Interviewer: The target is a CRISPR-associated protein from Bacillota: MSWRTVVVTRRAKVSYSLGYMVIRGEETHRIFMDEIQTVLLESTAISLTTSWLNQCMQRKIKIIFCDEKRNPRGELISYAGSCDASRCLRKQIAWSPARKEQVWQRIVSEKIRKQAEVLFLYIERYRI

The starting minibinder is: SIVNIIDTDEDGVLEVAASPRLIKIAFYLLFLESKEPNLSLKKEGDFLIVYSKKGKPLMRINVKKLSEKEKEEFVKLVKEYIEIIKKFQ

Co-folded model of the target and the binder:
Amino acid sequence: MSWRTVVVTRRAKVSYSLGYMVIRGEETHRIFMDEIQTVLLESTAISLTTSWLNQCMQRKIKIIFCDEKRNPRGELISYAGSCDASRCLRKQIAWSPARKEQVWQRIVSEKIRKQAEVLFLYIERYRI
Amino acid sequence: SIVNIIDTDEDGVLEVAASPRLIKIAFYLLFLESKEPNLSLKKEGDFLIVYSKKGKPLMRINVKKLSEKEKEEFVKLVKEYIEIIKKFQ
Repeated sequence: MSWRTVVVTRRAKVSYSLGYMVIRGEETHRIFMDEIQTVLLESTAISLTTSWLNQCMQRKIKIIFCDEKRNPRGELISYAGSCDASRCLRKQIAWSPARKEQVWQRIVSEKIRKQAEVLFLYIERYRI
Repeated sequence: SIVNIIDTDEDGVLEVAASPRLIKIAFYLLFLESKEPNLSLKKEGDFLIVYSKKGKPLMRINVKKLSEKEKEEFVKLVKEYIEIIKKFQ
């Protein structure tokens, strides 16, 4: 059973070892992959091994990639791990990649982004 | 930390720290699931809780450690995401 979304926020190397997602950067994290539902790679400075990517696809773990501004931009789609043909067609009709990006751009509109950045700096300063 | 975790509880509710960045990610995750666009927000004890139209909780943000001023800023932020999602259905 998987329930975790793992957000990798900064420069790191992500690899696979014996059932674990291993994230090596300023510190090392080991996360049991059976618990992972989704991985969000928030930085463009993250390196990945193909062994880890294949384990994610085998386990049907969703991987979301972000742009240099840390906004989600895409996800990895596997040949075998998506869904049956009829279900995939229904999803494609409802949510094209262009429509998803268009809606996401609206969610991160400049107004909301600036408010979130100001609040983020305030919260991070006082949480230290 | 280089790693942050957003867990989903037994009832499918996203458990989110009071971080503007993580809240943004959580709303993206909700939007990916093509969930009902008519969301509402309630402040309940140490939490801000986002509900579906039918009253099912979808996201719980722990604001226990925030001042009342900080809580109001987070309420504004969450309401703005809810309004944007509402407009896109």

Where do they meet?

Designer: The binder's first strand pairs with target W3 through T9. Its first helix lies across target L40, E42 and I64, and both helices reach the target's C-terminal region. All structures and binding effects here are computed, not measured.

Interviewer: With that as the working design, what does I6L+D7A+L22V+L77V do?

Designer: It is expected to reduce affinity sharply. Alanine cannot keep binder D7's salt bridge to target R4, but the candidate has no reliable placement, so the cause is uncertain.

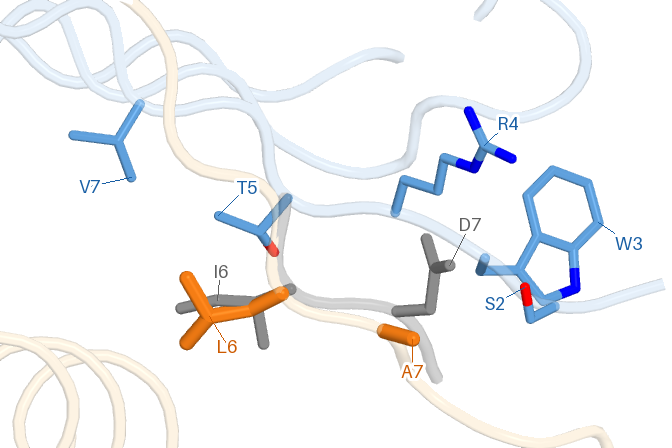
I6L+D7A near target R4 and T5, with old side chains gray, new ones orange and target residues blue. Each close-up shows one of several predicted models, with close polar atoms joined by dashes; the text counts only contacts that most of the models share.

Interviewer: And T8Y+I25K+S34V+Y81I?

Designer: Predicted affinity falls. In the first helix, K25 gains a salt bridge to target E42 but loses target V7. A charge may suit this hydrophobic spot poorly.

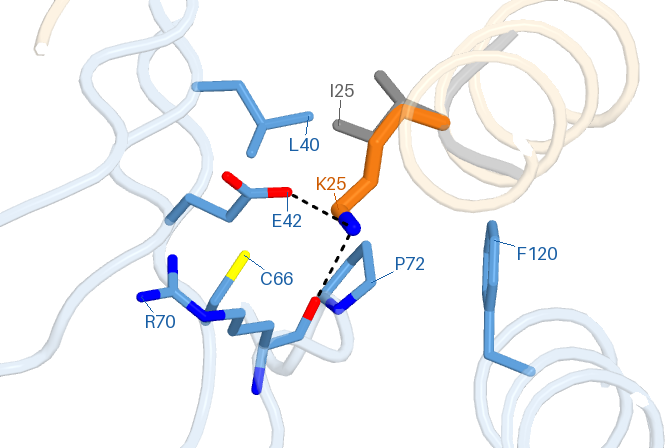
I25K near target L40, E42 and R70.

Interviewer: What about I2K+F31L+E73K+E80R?

Designer: This is expected to reduce affinity. Binder I2, just before the strand, nestles against target I23, G25 and H29. Lysine trades that packing for a salt bridge to target E26, apparently a poor exchange.

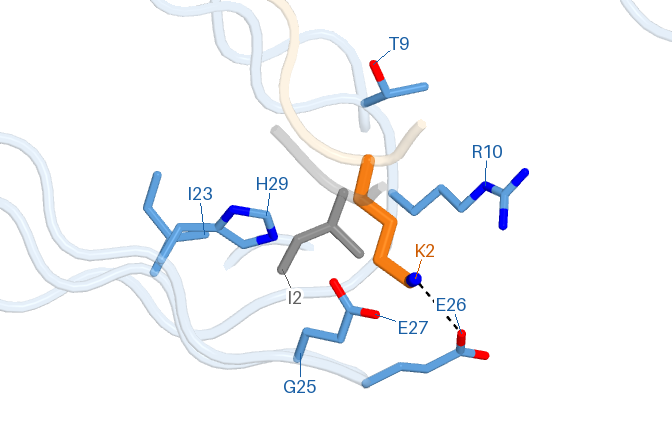
I2K near target I23, E26 and H29.

Interviewer: How does I2S+P20S+F31Y+F74Q fare?

Designer: Weaker binding is predicted. Binder S2 keeps only its backbone bond to target T9, S20 and Q74 lose the packing around target L119, and the binder shifts.

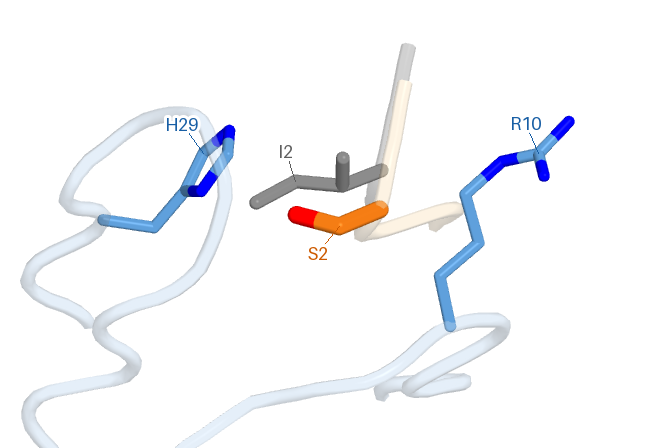
I2S near target R10 and H29.

Interviewer: And I2L+N4G+E33R+F88L?

Designer: It is expected to enhance affinity and becomes the working design. Binder L2 preserves most of the isoleucine's packing, G4 keeps the backbone pairing with target V7, and R33 adds a hydrogen bond from the first helix to target Q37. No single replacement can take the credit.

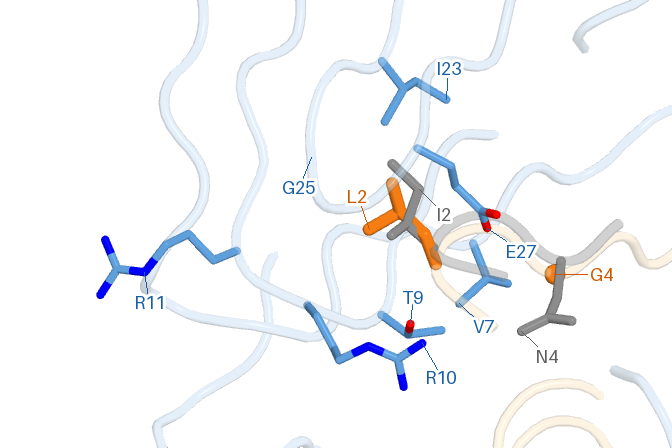
I2L+N4G near target V7, T9 and I23.

Interviewer: What comes of A17Q+N62K+K65R+L88E?

Designer: Predicted affinity is essentially unchanged, so the working design stays. Binder E88 exchanges packing against target V103 and W104 for salt bridges to target R99 and R106, perhaps an even trade. The other replacements make no lasting contact.

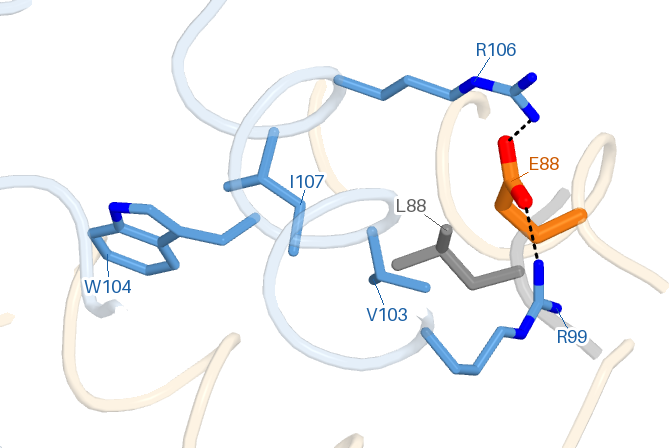
L88E near target R99, V103 and R106.

Interviewer: And D7P+L22I+K87I+L88W?

Designer: A large loss of affinity is expected. Binder W88 finds hydrophobic partners, but I22 leaves target V7 and P7 loses the salt bridge to target R4. Proline may also distort the strand.

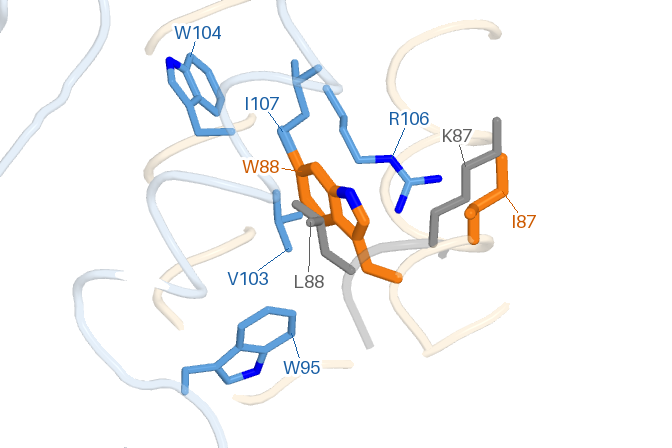
K87I+L88W near target W95, V103 and I107.

Interviewer: What about I6F+P20E+R21H+L88N?

Designer: Predicted affinity drops steeply. Binder P20 sits against target A116, L119 and I123, where glutamate seems unsuitable, but no dependable complex emerges to show the new contacts.

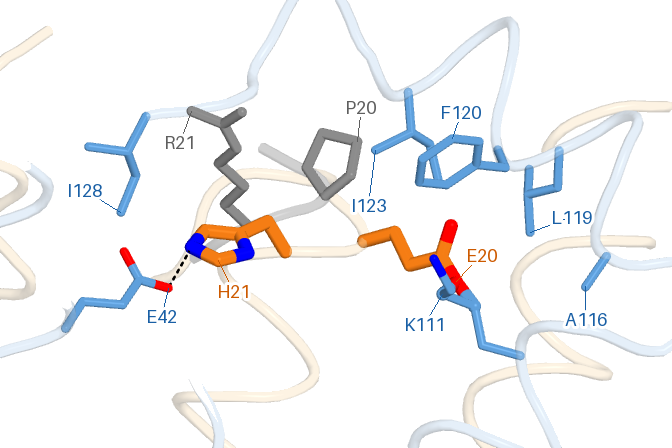
P20E+R21H near target E42, A116 and L119.

Interviewer: And L32Q+S34T+K35G+E68K?

Designer: This candidate is expected to enhance affinity and becomes the working design. In the first helix, L32 only grazes target I64, whereas Q32 hydrogen-bonds to target K62 and E75. An amide can accept from lysine and donate to glutamate, a plausible explanation, although the other replacements could act without touching the target.

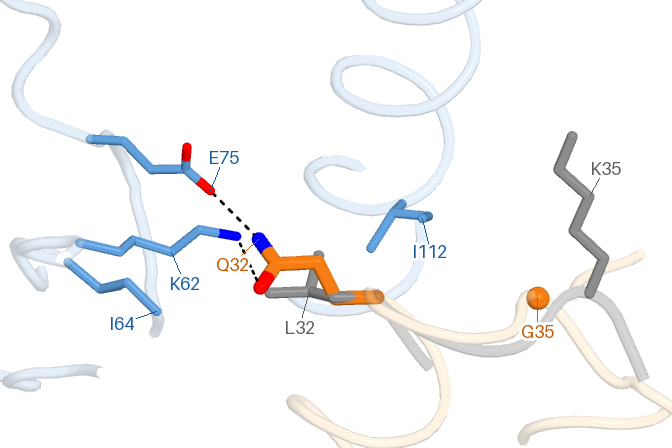
L32Q+K35G near target K62, I64 and E75.

Interviewer: How about L2Q+R21E+F31L+F74V?

Designer: It is expected to reduce affinity. Binder R21, in the first helix, pairs with target E42 in the working design, and glutamate puts like charges together. Binder Q2 gains hydrogen bonds but leaves target I23 and H29.

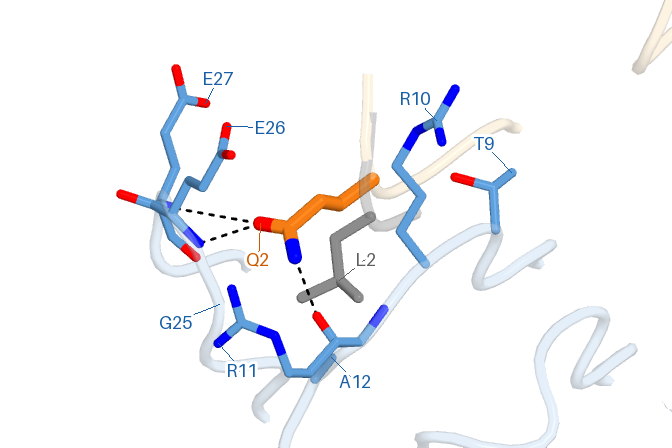
L2Q near target R11, E26 and E27.

Interviewer: And L2N+I5Y+K24M+F31W?

Designer: Modelled binding weakens. Binder N2 hydrogen-bonds to target H29 but gives up leucine's packing, and binder R21 loses its salt bridge.

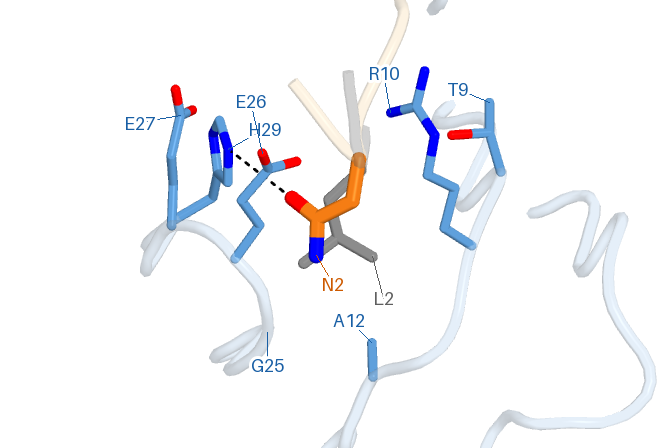
L2N near target T9 and H29.

Interviewer: What does G4S+D7Y+T8L+R21Q do?

Designer: Lower affinity is expected. The strand stays paired and Q21 hydrogen-bonds to target E42, but the salt bridges to target R4 and E42 disappear, suggesting that charge matters.

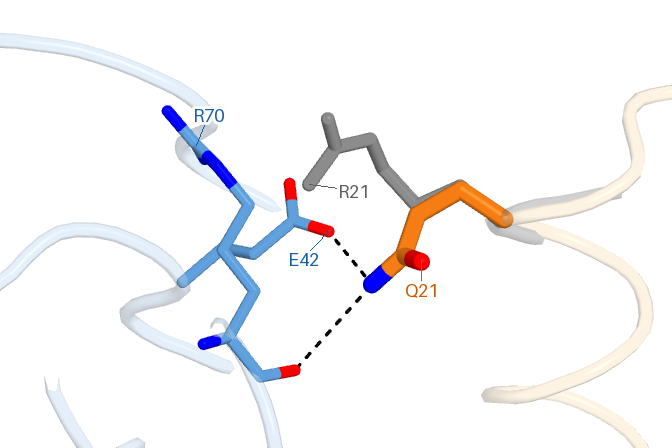
R21Q near target E42 and R70.

Interviewer: And S1Y+I6N+E80M+I84F?

Designer: It is expected to reduce affinity greatly, and its position is unresolved. Binder S1 and I6 bond through their backbones, while E80 and I84 lack stable contacts, so the old contacts don't explain this.

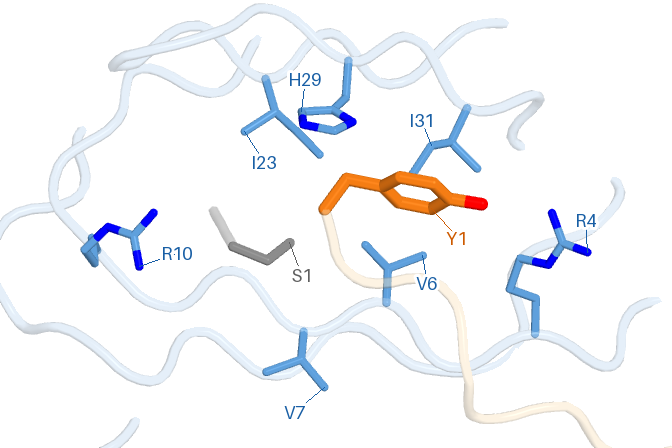
S1Y overlaid on the working design's pose, near target R10, I23 and H29.

Interviewer: What about V3I+Y28L+Q32Y+I84W?

Designer: Much weaker binding is predicted. Binder Y28 rests on target I64 and P72, and leucine holds neither. Binder Y32 keeps target K62 but loses E75, while W84 finds no partner.

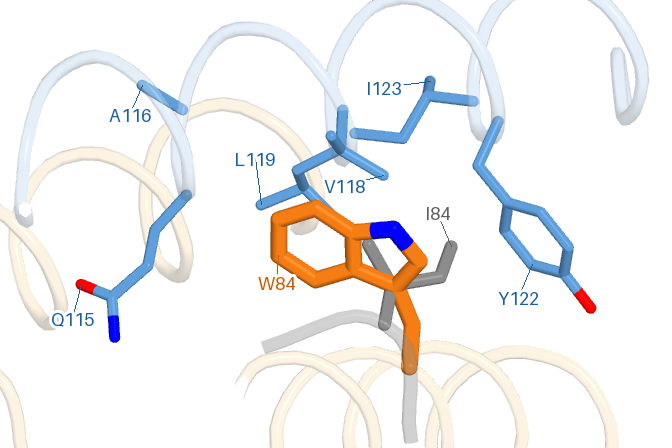
I84W with target L119, Y122 and I123.

Interviewer: And I6S+R21P+F74Y+L88F?

Designer: Expected affinity falls sharply, with no trustworthy binding arrangement. Proline removes the charge facing target E42, and serine might destabilize the binder's strand, though both explanations are tentative.

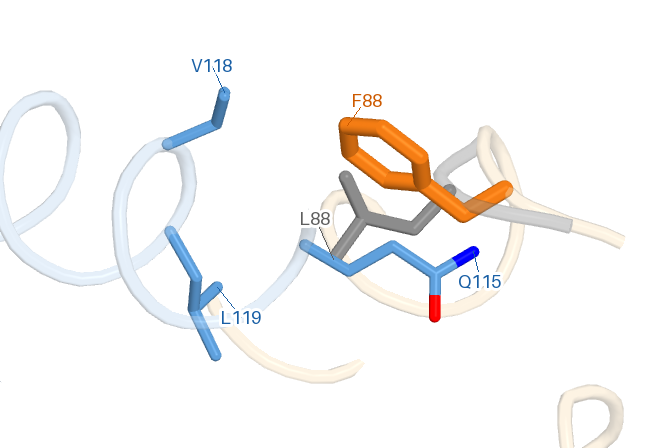
L88F overlaid on the working design's pose, with target Q115, V118 and L119.

Interviewer: How does L2W+R21N+I25V+F31Y fare?

Designer: It is expected to reduce affinity substantially. Binder W2 packs more widely than leucine, but the binder shifts, Y28 leaves target I64 and P72, and N21 offers target E42 only a hydrogen bond.

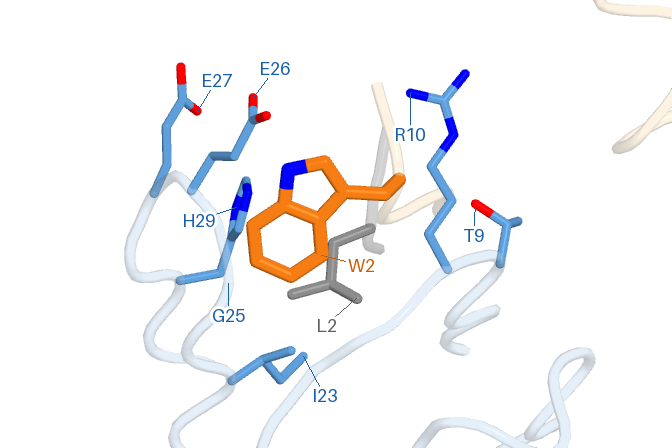
L2W near target R10, I23 and H29.

Interviewer: And L2P+I25L+E73L+Q89R?

Designer: The predicted loss of affinity is large. Binder P2 retains its bonds to target T9 but packs only against target H29. Added contacts from binder L25 and L73 apparently fail to compensate.

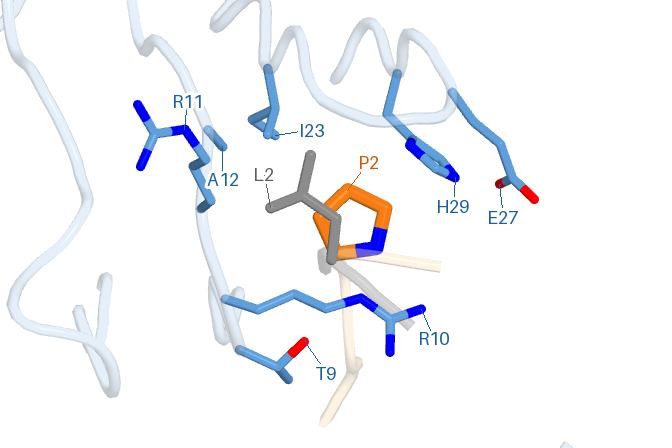
L2P near target T9, I23 and H29.

Interviewer: What about K24I+F31W+Q32M+R33Q?

Designer: Affinity is expected to decline. Binder I24 and W31 gain packing against target A116 and W95, but positions 32 and 33 lose their hydrogen bonds to target K62, E75 and Q37, which seem more valuable.

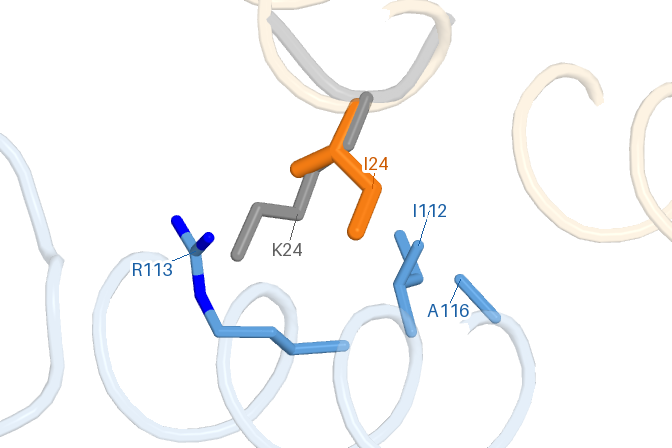
K24I near target I112, R113 and A116.

Interviewer: And D7M+R33Y+F74V+L88T?

Designer: This is expected to reduce affinity. Binder M7 touches target R4 without a salt bridge, Y33 bonds to target T38 instead of Q37, and binder Q32 loses target E75.

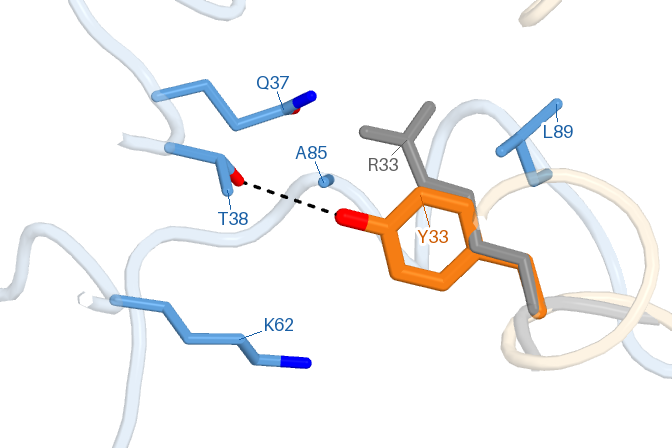
R33Y near target Q37, T38 and K62.

Interviewer: Which design comes out best overall?

Designer: The one carrying I2L+N4G+E33R+F88L and L32Q+S34T+K35G+E68K, with a confidently modelled interface and higher predicted affinity than the start: SLVGIIDTDEDGVLEVAASPRLIKIAFYLLFQRTGEPNLSLKKEGDFLIVYSKKGKPLMRINVKKLSKKEKEEFVKLVKEYIEIIKKLQ

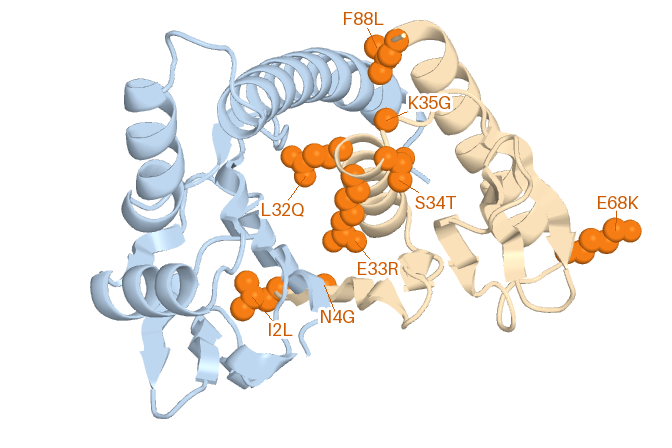
The final complex, with the target pale blue, the binder pale orange and side chains that differ from the start as orange spheres.

Interviewer: What does this target want from a binder?

Designer: The predictions favor a strand paired with target W3 through T9, plus one helix across the neighboring surface. The second helix's starting contacts do not persist. Because replacements come in groups, each preference is an inference.

At the binder's N-terminal end, they favor leucine or isoleucine at 2, against target I23 and H29, and aspartate at 7, facing target R4. They also favor keeping binder I6: every candidate replacing it lacks a reliable placement, which its backbone contact doesn't explain.

Along the helix, they favor R21 opposite target E42, I25 on target V7 and L40, aromatic Y28 on target I64 and P72, Q32 bonding to target K62 and E75, and R33 reaching target Q37.

They disfavor polar residues, tryptophan or proline at binder position 2, removing the charges at 7 and 21, and sacrificing the helix's hydrogen bonds for packing on the target's C-terminal region.